Mutations in a minibinder against NinG

A tyrosine set in a loop, just ahead of an isoleucine and a glutamate, is the landmark of this site on recombination protein NinG from Vibrionaceae. The site also takes in a helix near the C-terminus that carries a tryptophan and further tyrosines. Facing it is a helical minibinder of 84 residues. All structures and effects on binding described here are inferred by computation, not observed in experiments.

Target sequence: MRNMKRSYRLEKAQAQFNRFIRLRDAGKPCISCERYIELSQLDAGHYRSIGAAPELRFNEDNCHGQCRECNGFKSANKTEYRGSLIDKIGLKRVEEIEQHHPPANWSIEDIYQIEKEYKAKSDVMESRWEQYYESA

Starting binder sequence: MLSKKEKRAIKYIKKIIKKLEKNGDKDKEEDLQLIRNIVLALEGFSPKLSLDFIKRTKGKDVKEQIKESKKALKELEKFLEENQ

Folding the sequences together gives this model.
């Protein structure tokens, strides 16, 4: 049986990483259909899925803002994603994501530090909006 | 000639403005979120346009926010045309 604590930590870290991706890509088009999506409806969609490439689940070049429709159904078709991704980050970086990657072998402590990092980055971004708009 | 990205952004901002008009004073939190989405879209093209929009809408009622949103859209259109 796998350690439920590790799986739980991965879930928490993934939530903060995905939150960061949504905030980073807010105001930009869906990576797949290129429509503009309100922040409340924007997902963090992985180019190489967590199942297929678990070592890339916290890779910022491997995850981009995507509408829920594309994330659920159309993102299984990588063609549209790949084209937009090349335009966004360049062919070389896309090819690097597509290369073979060794297992990441994160310890429980590594996963906790990832969670803390992305929580902190996300909090800074939200705090700037709150200060910017509501300060007076 | 505006790019597809630029045309989509203009269409999107028009849609948000229509939502603001429809919502009006009914839900101030929804109005705030709609304004945030305009700010985010503007920032993708011009940080200056986005900042100016924030300054002009901060603390204003929804009627003024709608007026400023329409003005910001016109300013974006002009900015995009001048950078052809």

At the outset, binder helix 1 lies along the target loop containing Y36 and E38, helix 2 reaches from that loop to target W129, and helix 3 meets target Y132 and Y133. Each design is made from, and compared with, the parent sequence, meaning the best so far. All mutations are in the binder.

(1) The first design combines R8→N, L32→E and P47→K. In helix 1, R8 forms a salt bridge with target E34 and rests on Y36; L32 in helix 2 lies against target W129 and Y133; P47 in helix 3 has no stable contact. The design ranks better and becomes the parent sequence. N8 hydrogen-bonds to the backbone of target E34 and touches R35 and Y36, K47 reaches target Y132, and E32 drops out of contact. Binder K4 and K5 also engage the loop. A closer fit there may outweigh the lost leucine packing, although no single mutation can be credited.

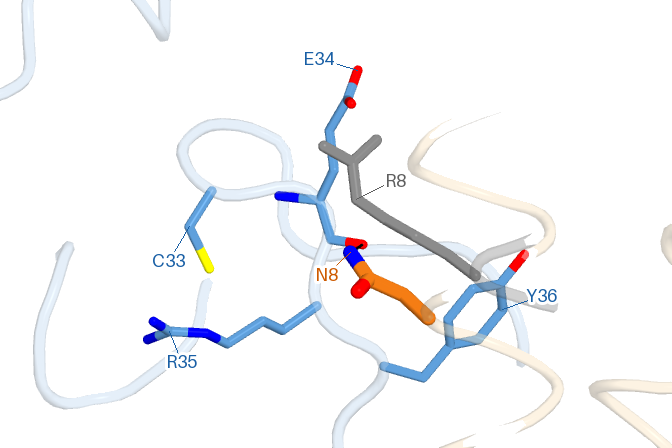
R8→N beside target C33, E34, R35 and Y36, with the old side chain gray, the new one orange and target residues blue. These views use one predicted model apiece and draw its polar contacts as dashes; the text follows the consensus of the predictions, so the two can differ.

(2) F45→Y adds a hydroxyl to a helix 2 ring that leans on target Y36. It scores above the parent sequence and is kept. Y45 hydrogen-bonds to that tyrosine, which probably explains the gain.

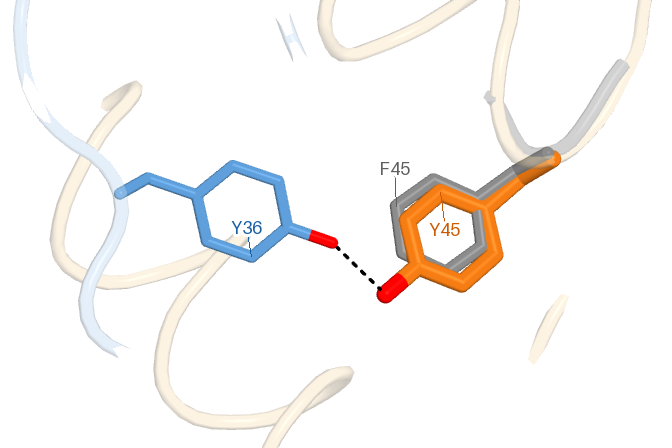
F45→Y beside target Y36.

(3) K4→V, Y12→R and K58→I come together. K4 hydrogen-bonds to the backbone of target C33, Y12 in helix 1 covers target Y36, I37 and E38, and the loop residue K58 bonds to the backbone of target Y133 and E134. The design ranks far worse. It cannot be placed reliably on the target, perhaps because anchors at both ends of the site go at once.

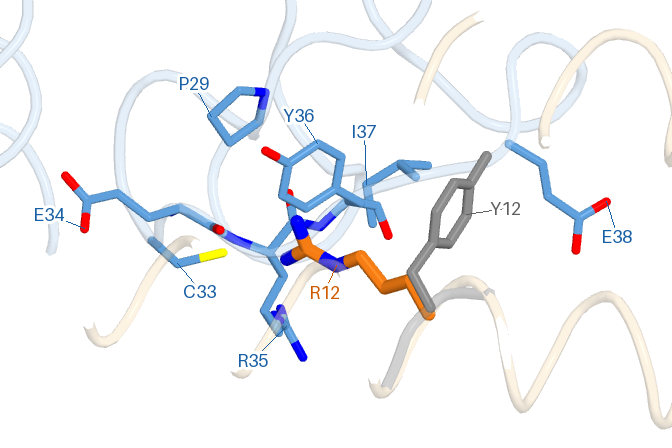
Y12→R, laid onto the parent pose, near target Y36, I37 and E38.

(4) A41→V enlarges a helix 2 residue that only grazes target G27. The result scores below the parent sequence. V41 reaches target Y36, but binder Y12 loses its packing with target I37 and E38, as does binder K19 with E38. In this sequence, the added bulk may unsettle helix 1 on the loop.

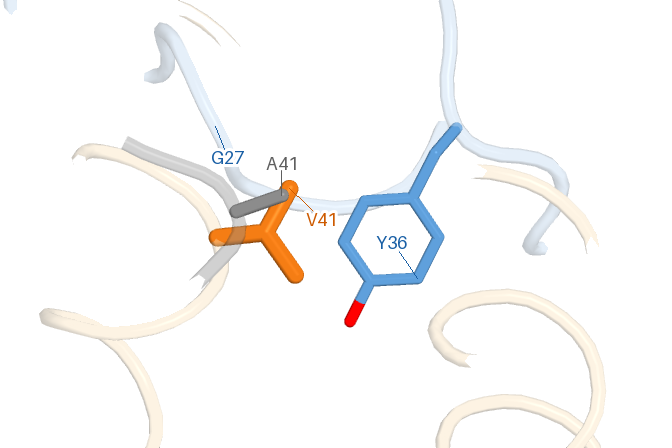
A41→V with target G27 and Y36.

(5) K15→E reverses a charge in helix 1 at a position with no lasting target contact. This design ranks far worse. E15 makes no contact either, yet binder K19 stops packing against target E38, and binder N37 loses its hydrogen bond to the backbone of target L39. Longer-range repulsion from the acidic loop is a plausible cause.

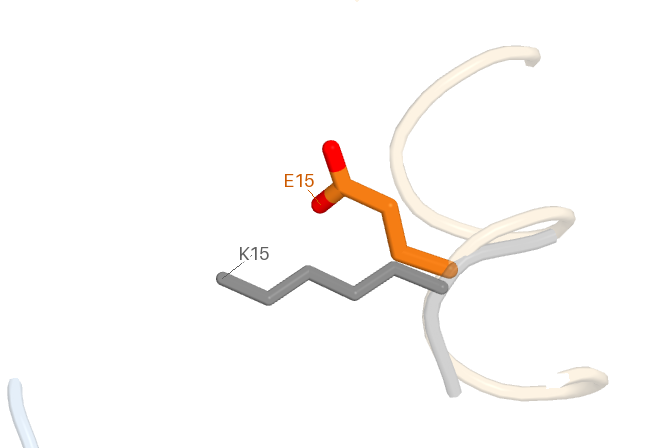
K15→E, with no target residue near enough to draw.

(6) K4→L, L40→F and Y45→K alter the lysine bonded to target C33, a helix 2 leucine against target A26 and W129, and the tyrosine bonded to target Y36. The combination scores far below the parent sequence, with no dependable pose. Lost hydrogen bonds or crowding by phenylalanine could be responsible.

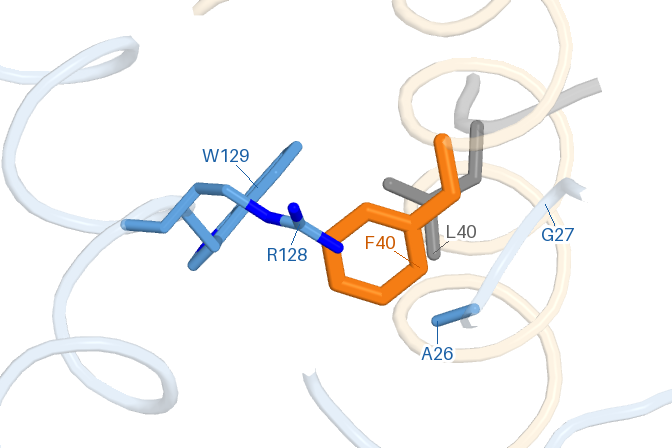
L40→F among target A26, G27, R128 and W129.

(7) In K5→R, N8→K and K47→M, the original residues respectively touch target P29 and E34, bond to the E34 backbone, and rest on target Y132. The design ranks far worse, and its position on the target is uncertain. A long lysine may be unable to reproduce asparagine's backbone bond, but its effect is not isolated.

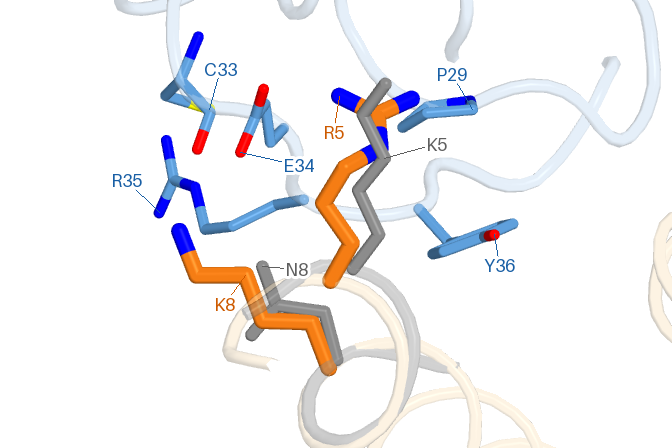
K5→R and N8→K, laid onto the parent pose, near target P29, E34, R35 and Y36.

(8) Y12→L, L40→A and Y45→R replace the tyrosines that meet target Y36 and the leucine against target A26 and W129. Together they score far below the parent sequence. No convincing complex emerges, possibly because too much aromatic and nonpolar surface is removed.

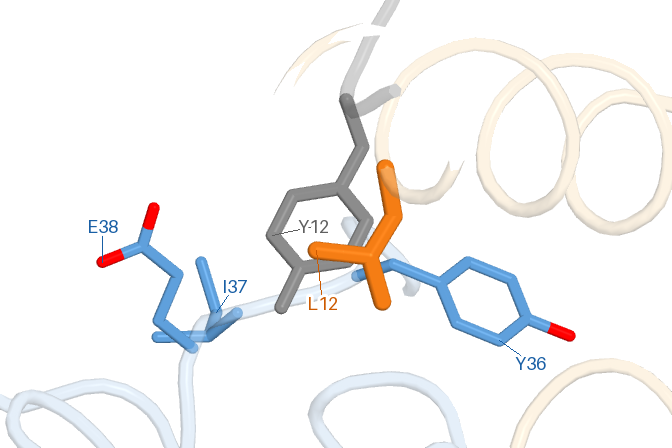
Y12→L with target Y36, I37 and E38.

(9) K58→Q neutralizes the lysine that bonds to the backbone of target Y133 and E134. It ranks worse. Q58 keeps the bond to Y133 and touches target A136, but the bond to E134 goes, and binder E43 and K47 leave target Y132. A positive charge probably suits the exposed carbonyls at the end of the target helix better than an amide does.

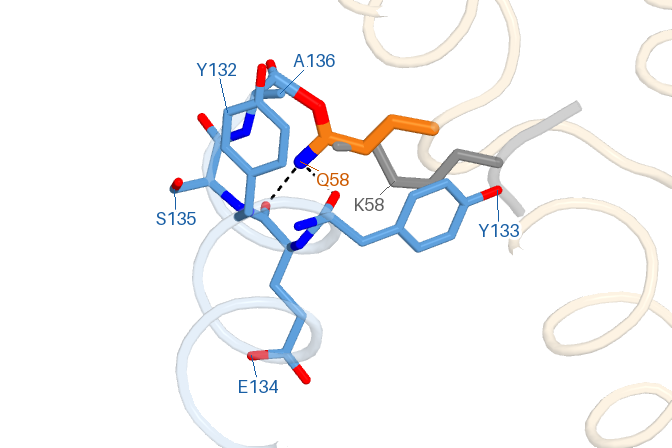
K58→Q beside target Y132 through A136.

(10) K19→E changes the helix 1 lysine that forms a salt bridge with target E38. The design scores far below the parent sequence. E19 has no stable partner, and binder N37 again loses its bond to target L39. The likely reason is that attraction to E38 has become repulsion.

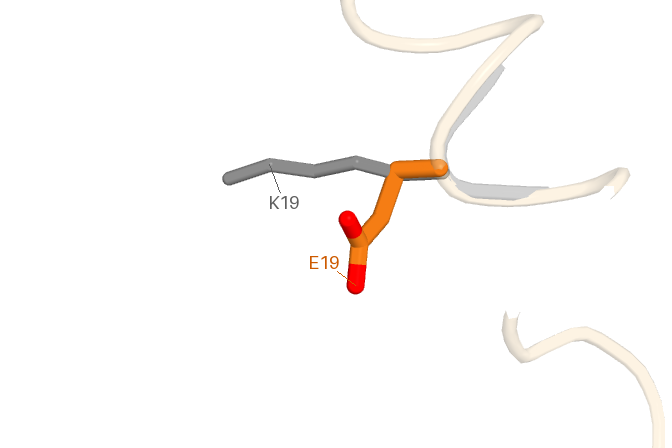
K19→E, with the parent binder laid onto the new pose and no target residue near enough to draw.

(11) K19→Y, A41→N and E43→Y affect the partner of target E38, the alanine near target G27, and a helix 2 glutamate lying on target Y132. This set ranks far worse and yields no trustworthy pose. Loss of the salt bridge may contribute, as in design 10.

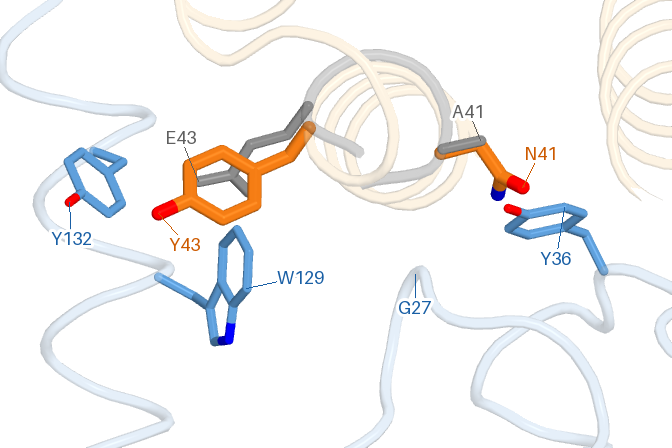
E43→Y and A41→N with target G27, Y36, W129 and Y132.

(12) A41→V is combined with K47→P and L51→F. A41 skims target G27, while in helix 3 K47 touches target Y132 and L51 touches target Y132 and A136. The design ranks worse. V41 meets target Y36, and F51 adds a backbone hydrogen bond to target Y132 and contact with S135, but P47 hardly reaches Y132. Binder K19 loses its packing on target E38, so the disturbance suggested for design 4 may recur.

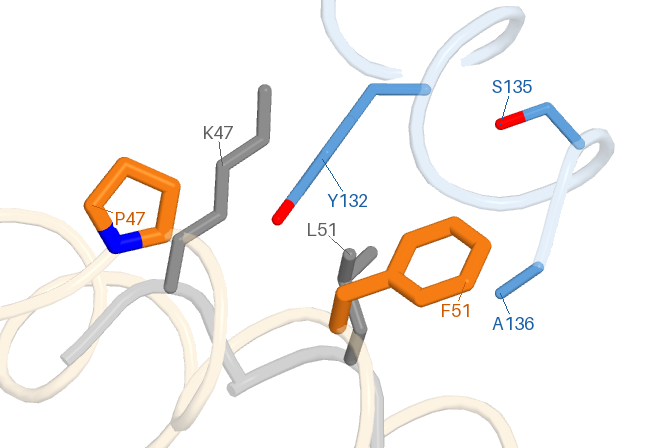
L51→F and K47→P near target Y132, S135 and A136.

(13) Y12→F, V39→A and A41→V change the ring over target Y36, I37 and E38, a helix 2 valine on target W129, and the alanine near target G27. The design scores above the parent sequence and replaces it. F12 and A39 keep their predecessors' partners, V41 fits against target G27 and Y36, and binder I16 and I54 gain contact with target E38 and W129, respectively. Since A41→V alone ranks worse, trimming position 12 or 39 may let the helices accommodate it.

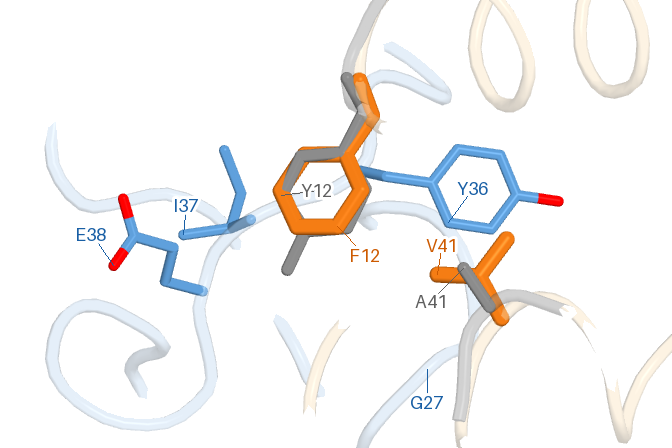
Y12→F and A41→V with target G27, Y36, I37 and E38.

(14) S50→L replaces a helix 3 serine that hydrogen-bonds to target Y132. It ranks far worse, and the binder finds no reliable placement. The bond is necessarily lost, and a branched side chain may also crowd the tyrosine.

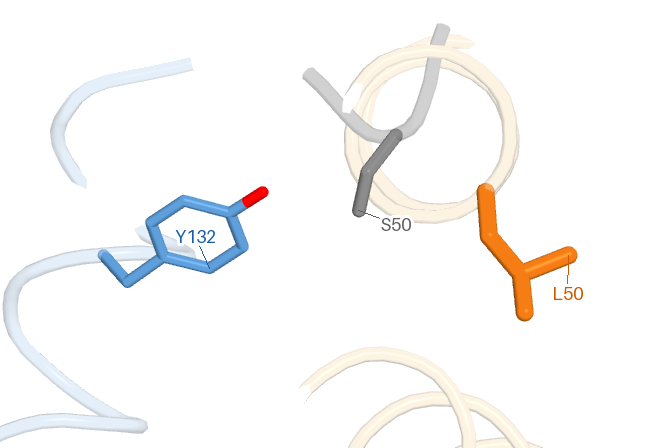
S50→L, laid onto the parent pose, beside target Y132.

(15) L40→R puts a charge where leucine lies against target A26 and W129. The design ranks about level with the parent sequence and is not adopted. R40 keeps both partners, presumably through its aliphatic stem, while binder R36 shifts its salt bridge from target E126 to E130.

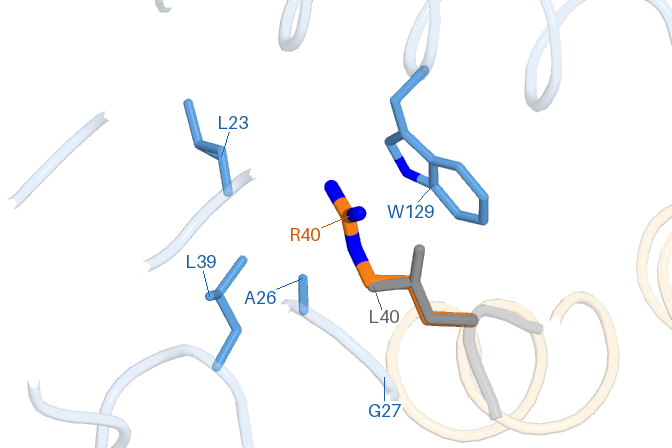
L40→R among target L23, A26, G27, L39 and W129.

(16) K5→R, S50→M and L51→F alter the lysine on target P29 and E34, the serine bonded to target Y132, and the leucine on target Y132 and A136. The design scores about the same, so the parent sequence stays. R5 gains a salt bridge with target E34, M50 and F51 lie against Y132, and binder E43 bonds to target R128 and Y132, while some packing elsewhere is lost. The serine's bond thus seems replaceable here, and flexible methionine may fit where leucine does not.

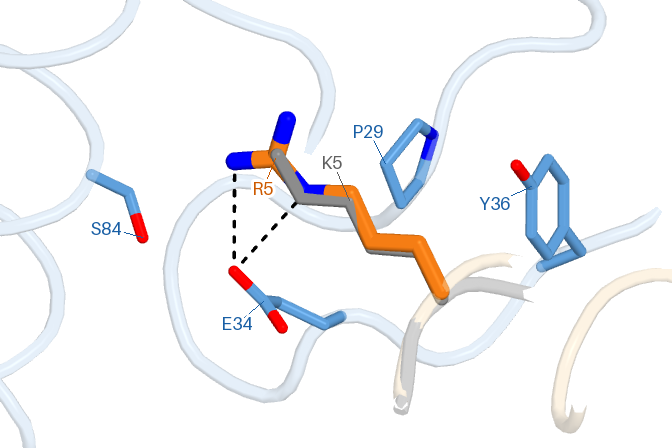
K5→R near target P29, E34, Y36 and S84.

(17) N8→P, R36→M and I54→H replace the asparagine bonded to target E34, the helix 2 arginine paired with target E126, and a helix 3 isoleucine nestled among target W129, Y132, Y133 and A136. The result ranks far worse. P8 touches only target Y36, M36 and H54 touch only target Y133, and binder K4 and K5 lose loop contacts. Proline probably distorts helix 1, while the other mutations may loosen the fit to the target helix.

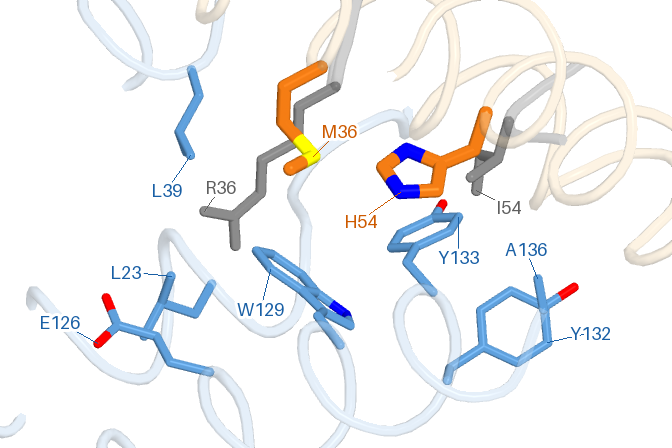
I54→H and R36→M near target E126, W129, Y132 and Y133.

Design 13 is the best overall. It ranks far better than the start, has a confidently predicted interface, and carries R8→N, Y12→F, L32→E, V39→A, A41→V, F45→Y and P47→K.

Final binder sequence: MLSKKEKNAIKFIKKIIKKLEKNGDKDKEEDEQLIRNIALVLEGYSKKLSLDFIKRTKGKDVKEQIKESKKALKELEKFLEENQ

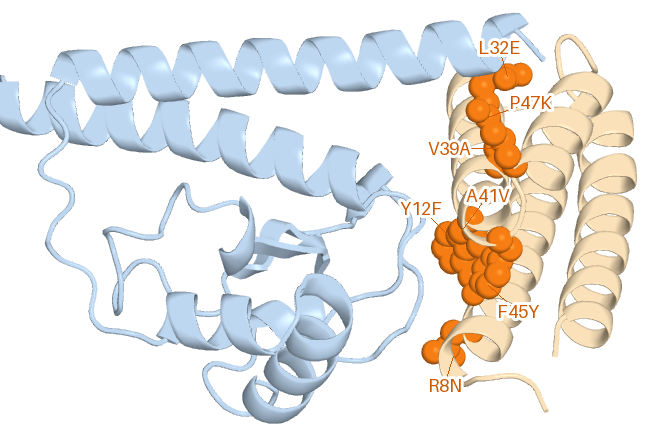
The whole final complex, with the target pale blue, the binder pale orange and side chains that differ from the start as orange spheres.

At the target loop, the predictions favor surrounding Y36 with an aromatic ring at binder position 12 and a hydrogen-bonding tyrosine at 45. Binder K4, N8 and N37 supply bonds to the target backbone, and K19 complements target E38. Valine at binder position 41 is favored only alongside F12 and A39.

At the target helix, the predictions favor nonpolar packing from binder L51 and I54, arginine at 36 for a salt bridge, serine at 50 beside target Y132, and lysine at 58 against the helix end. Position 40 accepts leucine or arginine. Several of these preferences rest on combined mutations. The clearest things to avoid are glutamate at binder positions 15 or 19, leucine at 50 and, less severely, glutamine at 58, each of which lowers predicted binding on its own.